Scientist: What is the target?

Colleague: It is a protein from Cytophagales annotated as ubiquitinyl hydrolase 1, possibly just one domain of it.

Scientist: Here is the target sequence: MNNIVEVKNLVAGYESRTLIRNLSFSIPAPTFVAIIGHNGAGKTTFFKTFQQKVAYQGQLHIKGHDLKTLPLATKQGILSYLPQRNTVSFSIKVLDLVVMGLFRKKRFFEDYTTQDYDTAAQVLAQLQLTHLQDHDFTTLSGGEQQLVWLAQLMLQDAAINLLDEPTQQLDVYYKNKVFKLLQSWVHENQKTVLCITHDLHNLTTMEGYLLNLSKPEPILEVISPDTVLENQAFLEAGRPVIL

And here is the starting 67-residue minibinder: SFLTKEEEKALILSPLQRLARAVFGELMDAKEDNSGDPDDPDFVAEDKALDDEIKVILRAMEWVKSQ

Where does it sit?

Colleague: Its first helix lies along the target's Met100, Phe103 and Phe108, while its second meets Ser89 and Phe90. Acidic binder residues pair with the target's Arg85 and Arg104. All structures and binding effects here are model predictions, so experiments could show something different.

Scientist: What does A22L+I54A do to the binder?

Colleague: Predicted affinity decreases. Ala22 in the first helix touches the target's Phe108, and Ile54 in the second rests on Phe90. The mutant has no reliable pose, so crowding at one spot or lost packing at the other is only a guess.

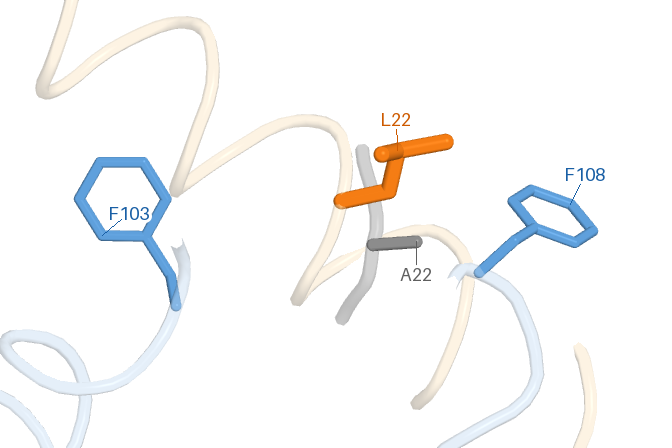
A22L near the target's Phe103 and Phe108, with the old side chain gray, the new one orange and target residues blue. Each close-up shows one of several predicted models, with close polar atoms joined by dashes; the text goes by what most predictions agree on, which may be fewer bonds.

Scientist: And A22E+E32I?

Colleague: Predicted affinity is essentially unchanged, so the start remains the running best. Glu22 reaches the target's Phe103 as well as Phe108. Ile32 trades a salt bridge to Arg104 for contact with Trp149, and the added packing may offset that loss.

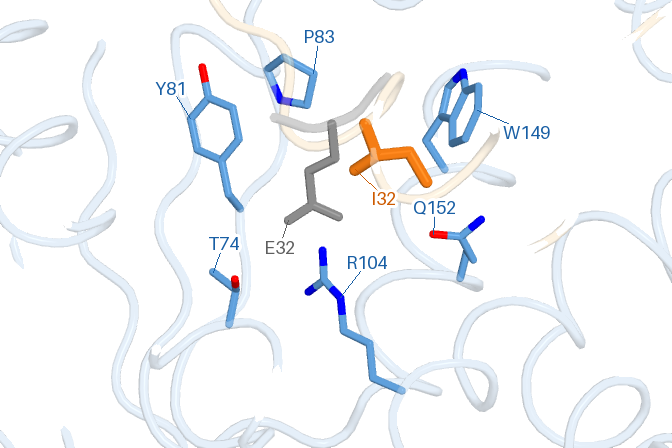
E32I with the target's Tyr81, Arg104 and Trp149.

Scientist: How about D33H+D51P?

Colleague: It is predicted to bind far more weakly, with no dependable pose. Asp33's backbone originally hydrogen-bonds to the target's Lys53, and Asp51 to Ser89. Proline lacks Asp51's polar side chain and may disrupt the second helix.

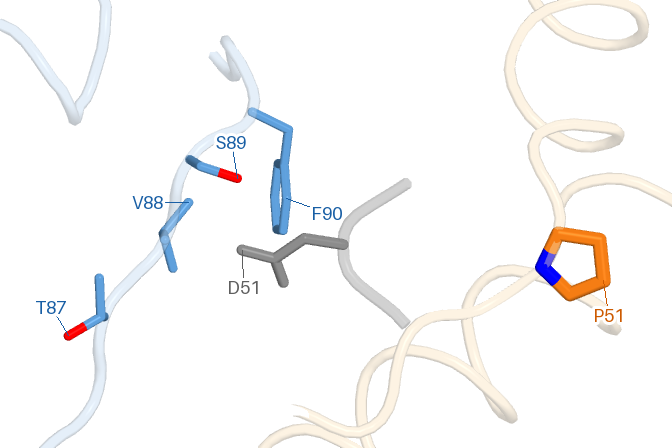
D51P laid onto the earlier pose, beside the target's Ser89 and Phe90.

Scientist: What about D29A+D51F?

Colleague: Predicted affinity drops sharply, and the binder's placement is uncertain. Alanine cannot keep Asp29's salt bridge to the target's Arg104, and phenylalanine may be too bulky beside Ser89. Either could be responsible.

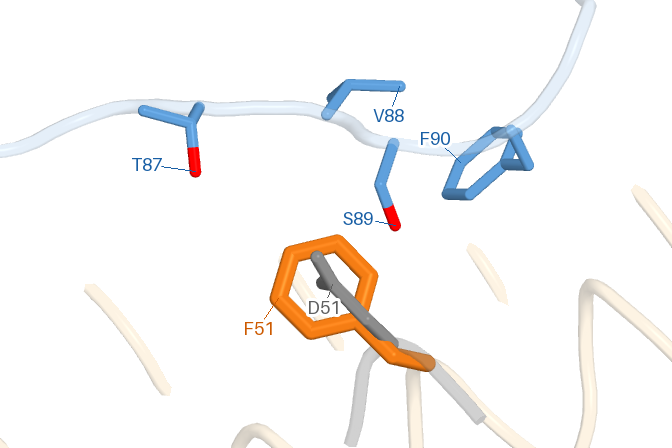
D51F near the target's Ser89 and Phe90.

Scientist: And P38V+I54P?

Colleague: This is far inferior by the score. Pro38, in the binder's loop, normally leans on the target's Arg85. No convincing pose emerges, but a helical proline replacing Ile54 against Phe90 is a plausible liability.

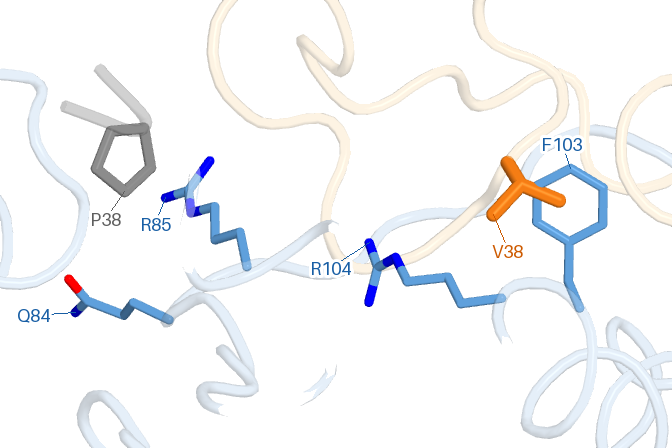
P38V laid onto the earlier pose, near the target's Gln84 and Arg85.

Scientist: What if it is P38V+I54Q?

Colleague: That is predicted to weaken binding greatly, again without a settled pose. Glutamine suits helices but is a polar partner for the target's Phe90. Since both mutants carry P38V, I cannot single out position 54.

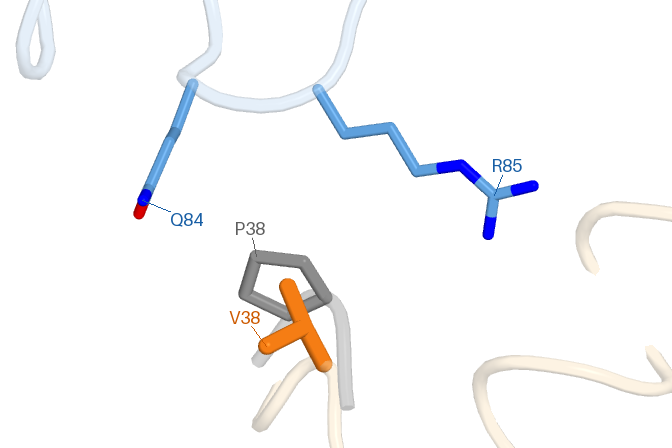
P38V with the target's Gln84 and Arg85.

Scientist: How does N34W+L58R fare?

Colleague: Predicted affinity falls steeply. Asn34 has no lasting target contact, whereas Leu58 sits against the target's Phe90. Putting a charge in that hydrophobic cluster may be costly, though the pose is too uncertain to tell.

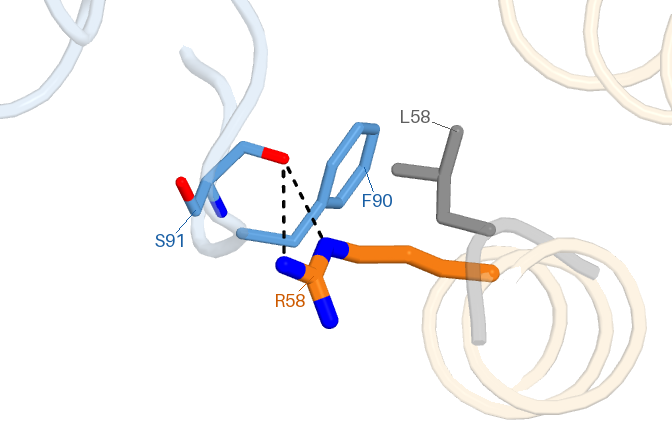
L58R beside the target's Phe90 and Ser91.

Scientist: And G36D+D51A?

Colleague: Predicted affinity increases greatly, making this the running best. Gly36 in the loop has no steady partner, but Asp36 forms a salt bridge with the target's Lys48. Ala51 gives up the Ser89 hydrogen bonds and only grazes the surface.

The pose also shifts: the binder's Gln17 reaches Tyr112 and Tyr117, while Arg18 takes over the Asp111 salt bridge from Arg21. The new charge pair is an attractive explanation, but neither swap is tested alone.

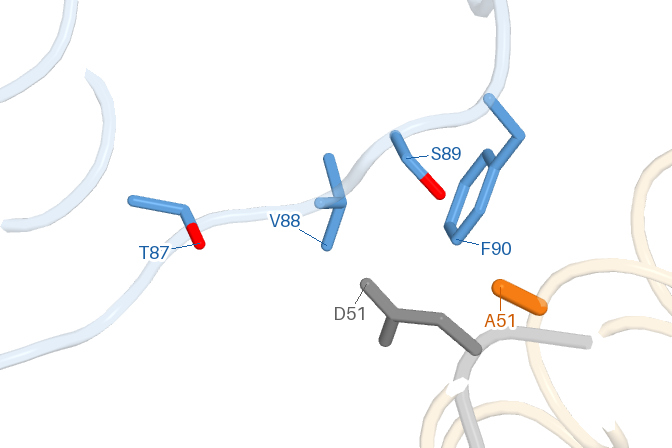
D51A beside the target's Ser89 and Phe90.

Scientist: From that design, what does F24M+E32Q do?

Colleague: It is predicted to bind much more weakly. Phe24 fills a patch formed by the target's Phe90, Leu97, Met100, Phe103 and Gln152. Methionine keeps Phe90 and Met100 and adds Ile92, but loses the rest. Neutral Gln32 forfeits the Arg104 salt bridge, and the binder's Asp33 loses its own with Lys53.

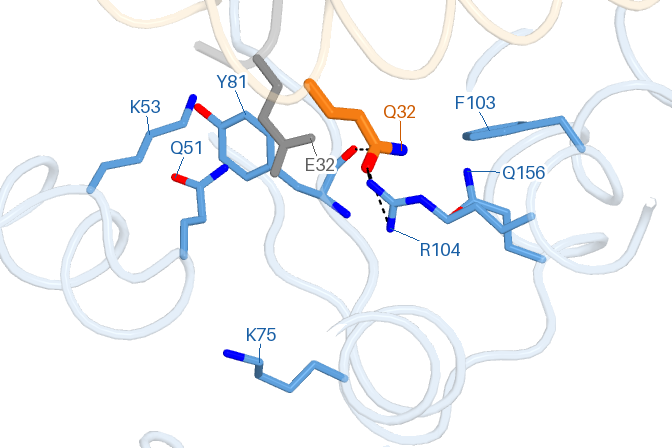
E32Q with the target's Gln51, Lys53, Tyr81 and Arg104.

Scientist: And R18K+L27F?

Colleague: This mutant is far inferior by the score. Lys18 preserves the salt bridge to the target's Asp111, and Phe27 meets Val88 and Phe90 more fully than leucine does. The binder's Asp33 loses its Lys53 pairing, but the contacts hardly explain so large a drop.

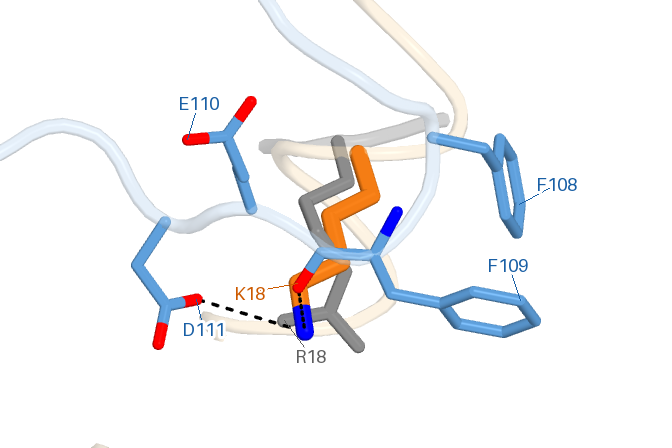
R18K near the target's Phe109, Glu110 and Asp111.

Scientist: What about Q17W+R21Y?

Colleague: Predicted affinity decreases sharply, with no trustworthy pose. Gln17 hydrogen-bonds to the target's Tyr117, and Arg21 to the backbone of Arg107, Phe108 and Glu110. Rigid aromatic rings probably cannot reproduce that network.

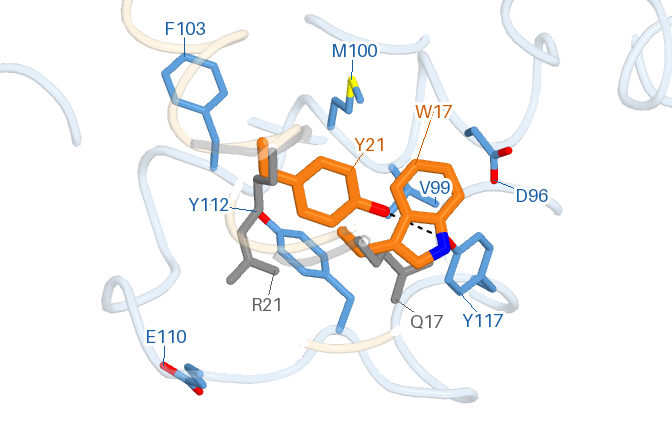
R21Y+Q17W near the target's Phe103, Glu110, Tyr112 and Tyr117.

Scientist: And L19I+F24K?

Colleague: The pair is predicted to weaken binding severely, and the binder finds no clear position. Leu19 has no regular target contact in the running best, so I suspect Lys24, which would put a charge into the target's hydrophobic patch.

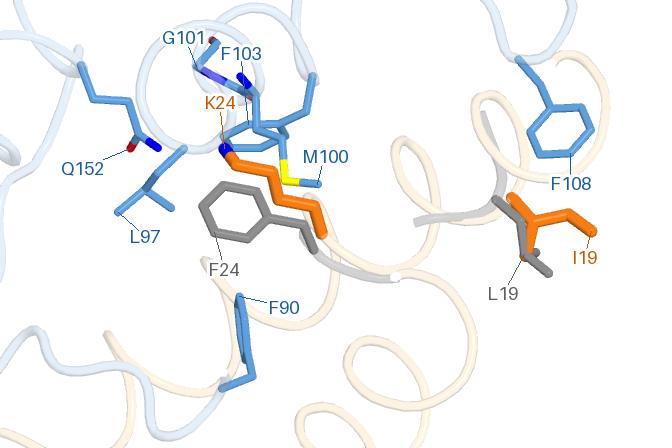
F24K+L19I laid onto the earlier pose, with the target's Phe90, Leu97, Met100 and Phe103.

Scientist: How about R21I+K31S?

Colleague: Predicted affinity is much lower. Ile21 still contacts the target's Phe103 and Tyr112, but its side chain cannot hydrogen-bond to the loop backbone. Ser31 loses lysine's bond to the Thr87 backbone. The binder's Phe24 also slips off Phe90.

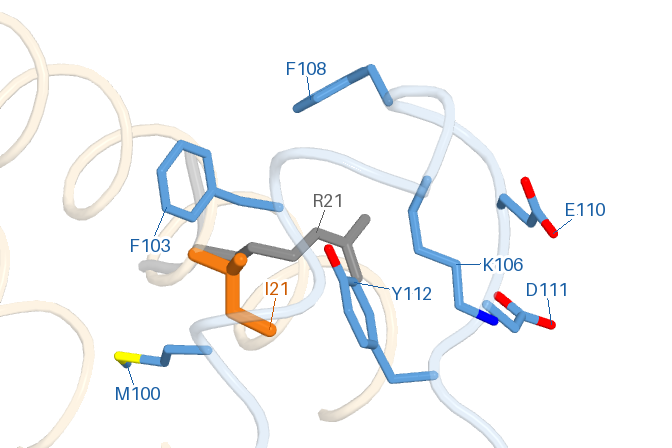
R21I among the target's Met100, Phe103 and Tyr112.

Scientist: What does A20L+A51N do?

Colleague: It is predicted to bind more tightly and becomes the running best. Leu20 settles against the target's Met100, which alanine only brushes. Asn51 restores the Ser89 hydrogen bonds and Phe90 packing of the original aspartate, without its charge. Both swaps plausibly contribute.

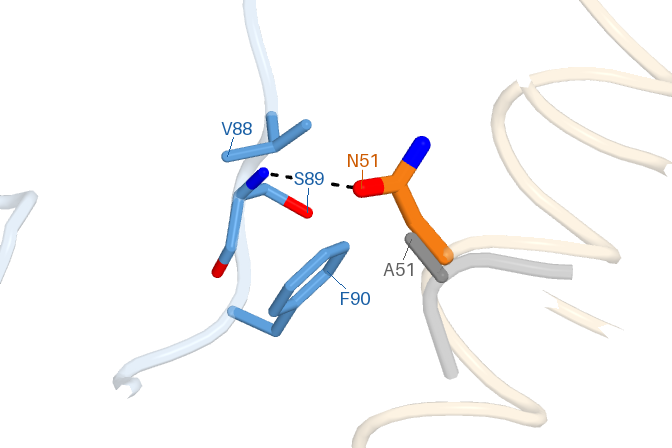
A51N with the target's Val88, Ser89 and Phe90.

Scientist: Building on that, what about R21K+V56G?

Colleague: Predicted affinity barely moves, so the running best stays. Lys21 keeps arginine's packing and its hydrogen bonds to the target's loop backbone, suggesting that a long, positive donor is what matters. Position 56 has no steady target contact either way.

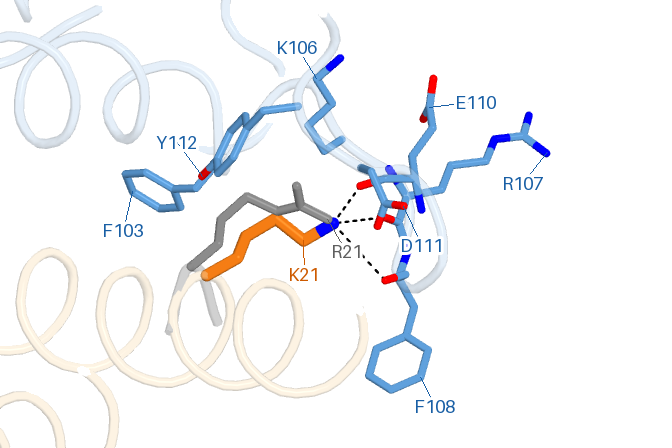
R21K beside the target's Phe103, Arg107, Phe108 and Glu110.

Scientist: And R21E+K31Y?

Colleague: Predicted affinity decreases greatly. Glu21 retains only the target's Tyr112, consistent with a carboxylate being unable to donate hydrogen bonds to backbone carbonyls. Nearby, the binder's Ser14 and Gln17 lose their bonds to Asp111 and Tyr117. Tyr31 keeps the Thr87 bond and adds packing, apparently without compensating.

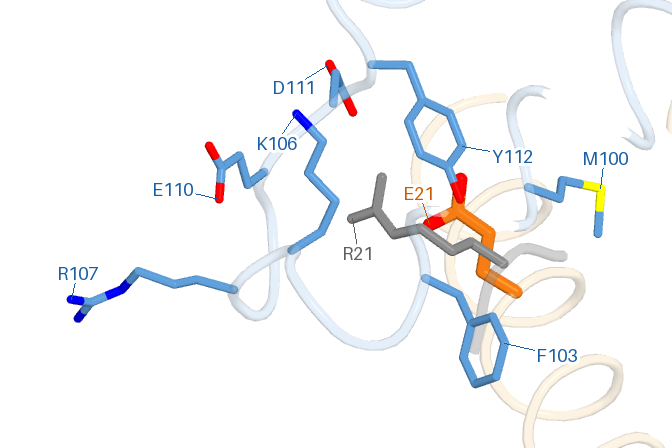
R21E near the target's Arg107, Glu110 and Tyr112.

Scientist: What about K31S+E32Q?

Colleague: It is inferior by the score. Ser31 bonds to the target's backbone at Arg85 instead of Thr87. Gln32 reduces the Arg104 salt bridge to a hydrogen bond and loses the bond to Gln51. Either change could account for the decline.

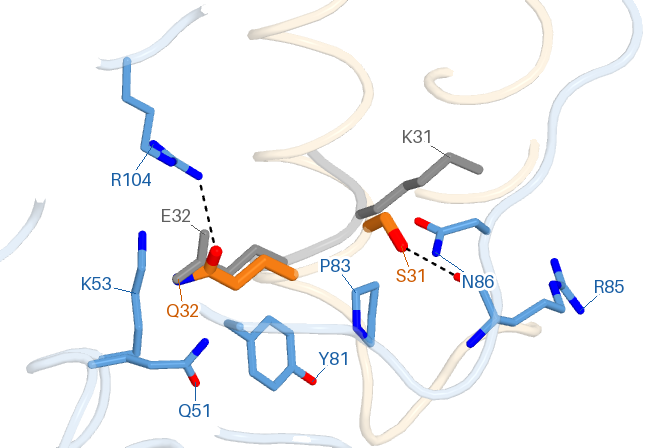
E32Q+K31S with the target's Gln51, Arg85 and Arg104.

Scientist: Which design is best overall?

Colleague: The one carrying A20L+G36D+D51N relative to the start. It has a confidently modelled interface and is predicted to bind far more tightly.

Its sequence is: SFLTKEEEKALILSPLQRLLRAVFGELMDAKEDNSDDPDDPDFVAEDKALNDEIKVILRAMEWVKSQ

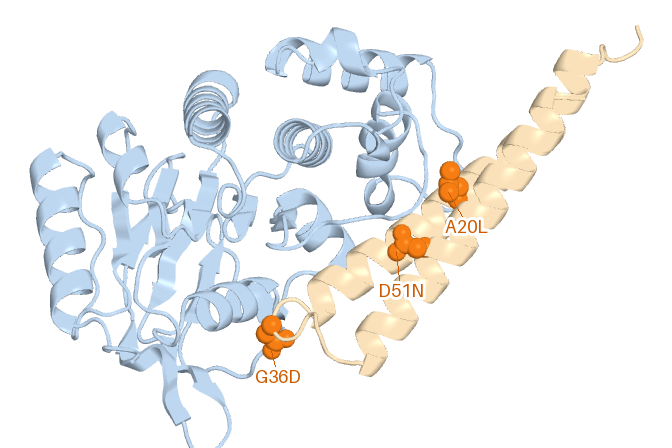
The final complex, with the target pale blue, the binder pale orange and side chains that differ from the start as orange spheres.

Scientist: So what does this target want from a binder?

Colleague: The predictions favor a hydrophobic center, with the binder's Phe24 in the target's Phe90, Met100 and Phe103 patch, Leu20 on Met100, and Ile54 and Leu58 on Phe90. Position 21 suits arginine or lysine, donating hydrogen bonds to the target's loop backbone, flanked by Gln17 and Arg18. A small, neutral polar residue at 51 suits Ser89, and Lys31 reaches Thr87.

They also favor acidic binder residues facing the target's positive ones: Asp36 at Lys48, Asp33 at Lys53, Asp39 at Arg85, and Asp29 and Glu32 at Arg104, although one mutant tolerates isoleucine at 32 in the starting design.

They argue against proline in the second helix, charge at 24 or 58, and aromatic, branched or acidic residues at 21. Because the swaps come in pairs, each single-position preference remains an inference.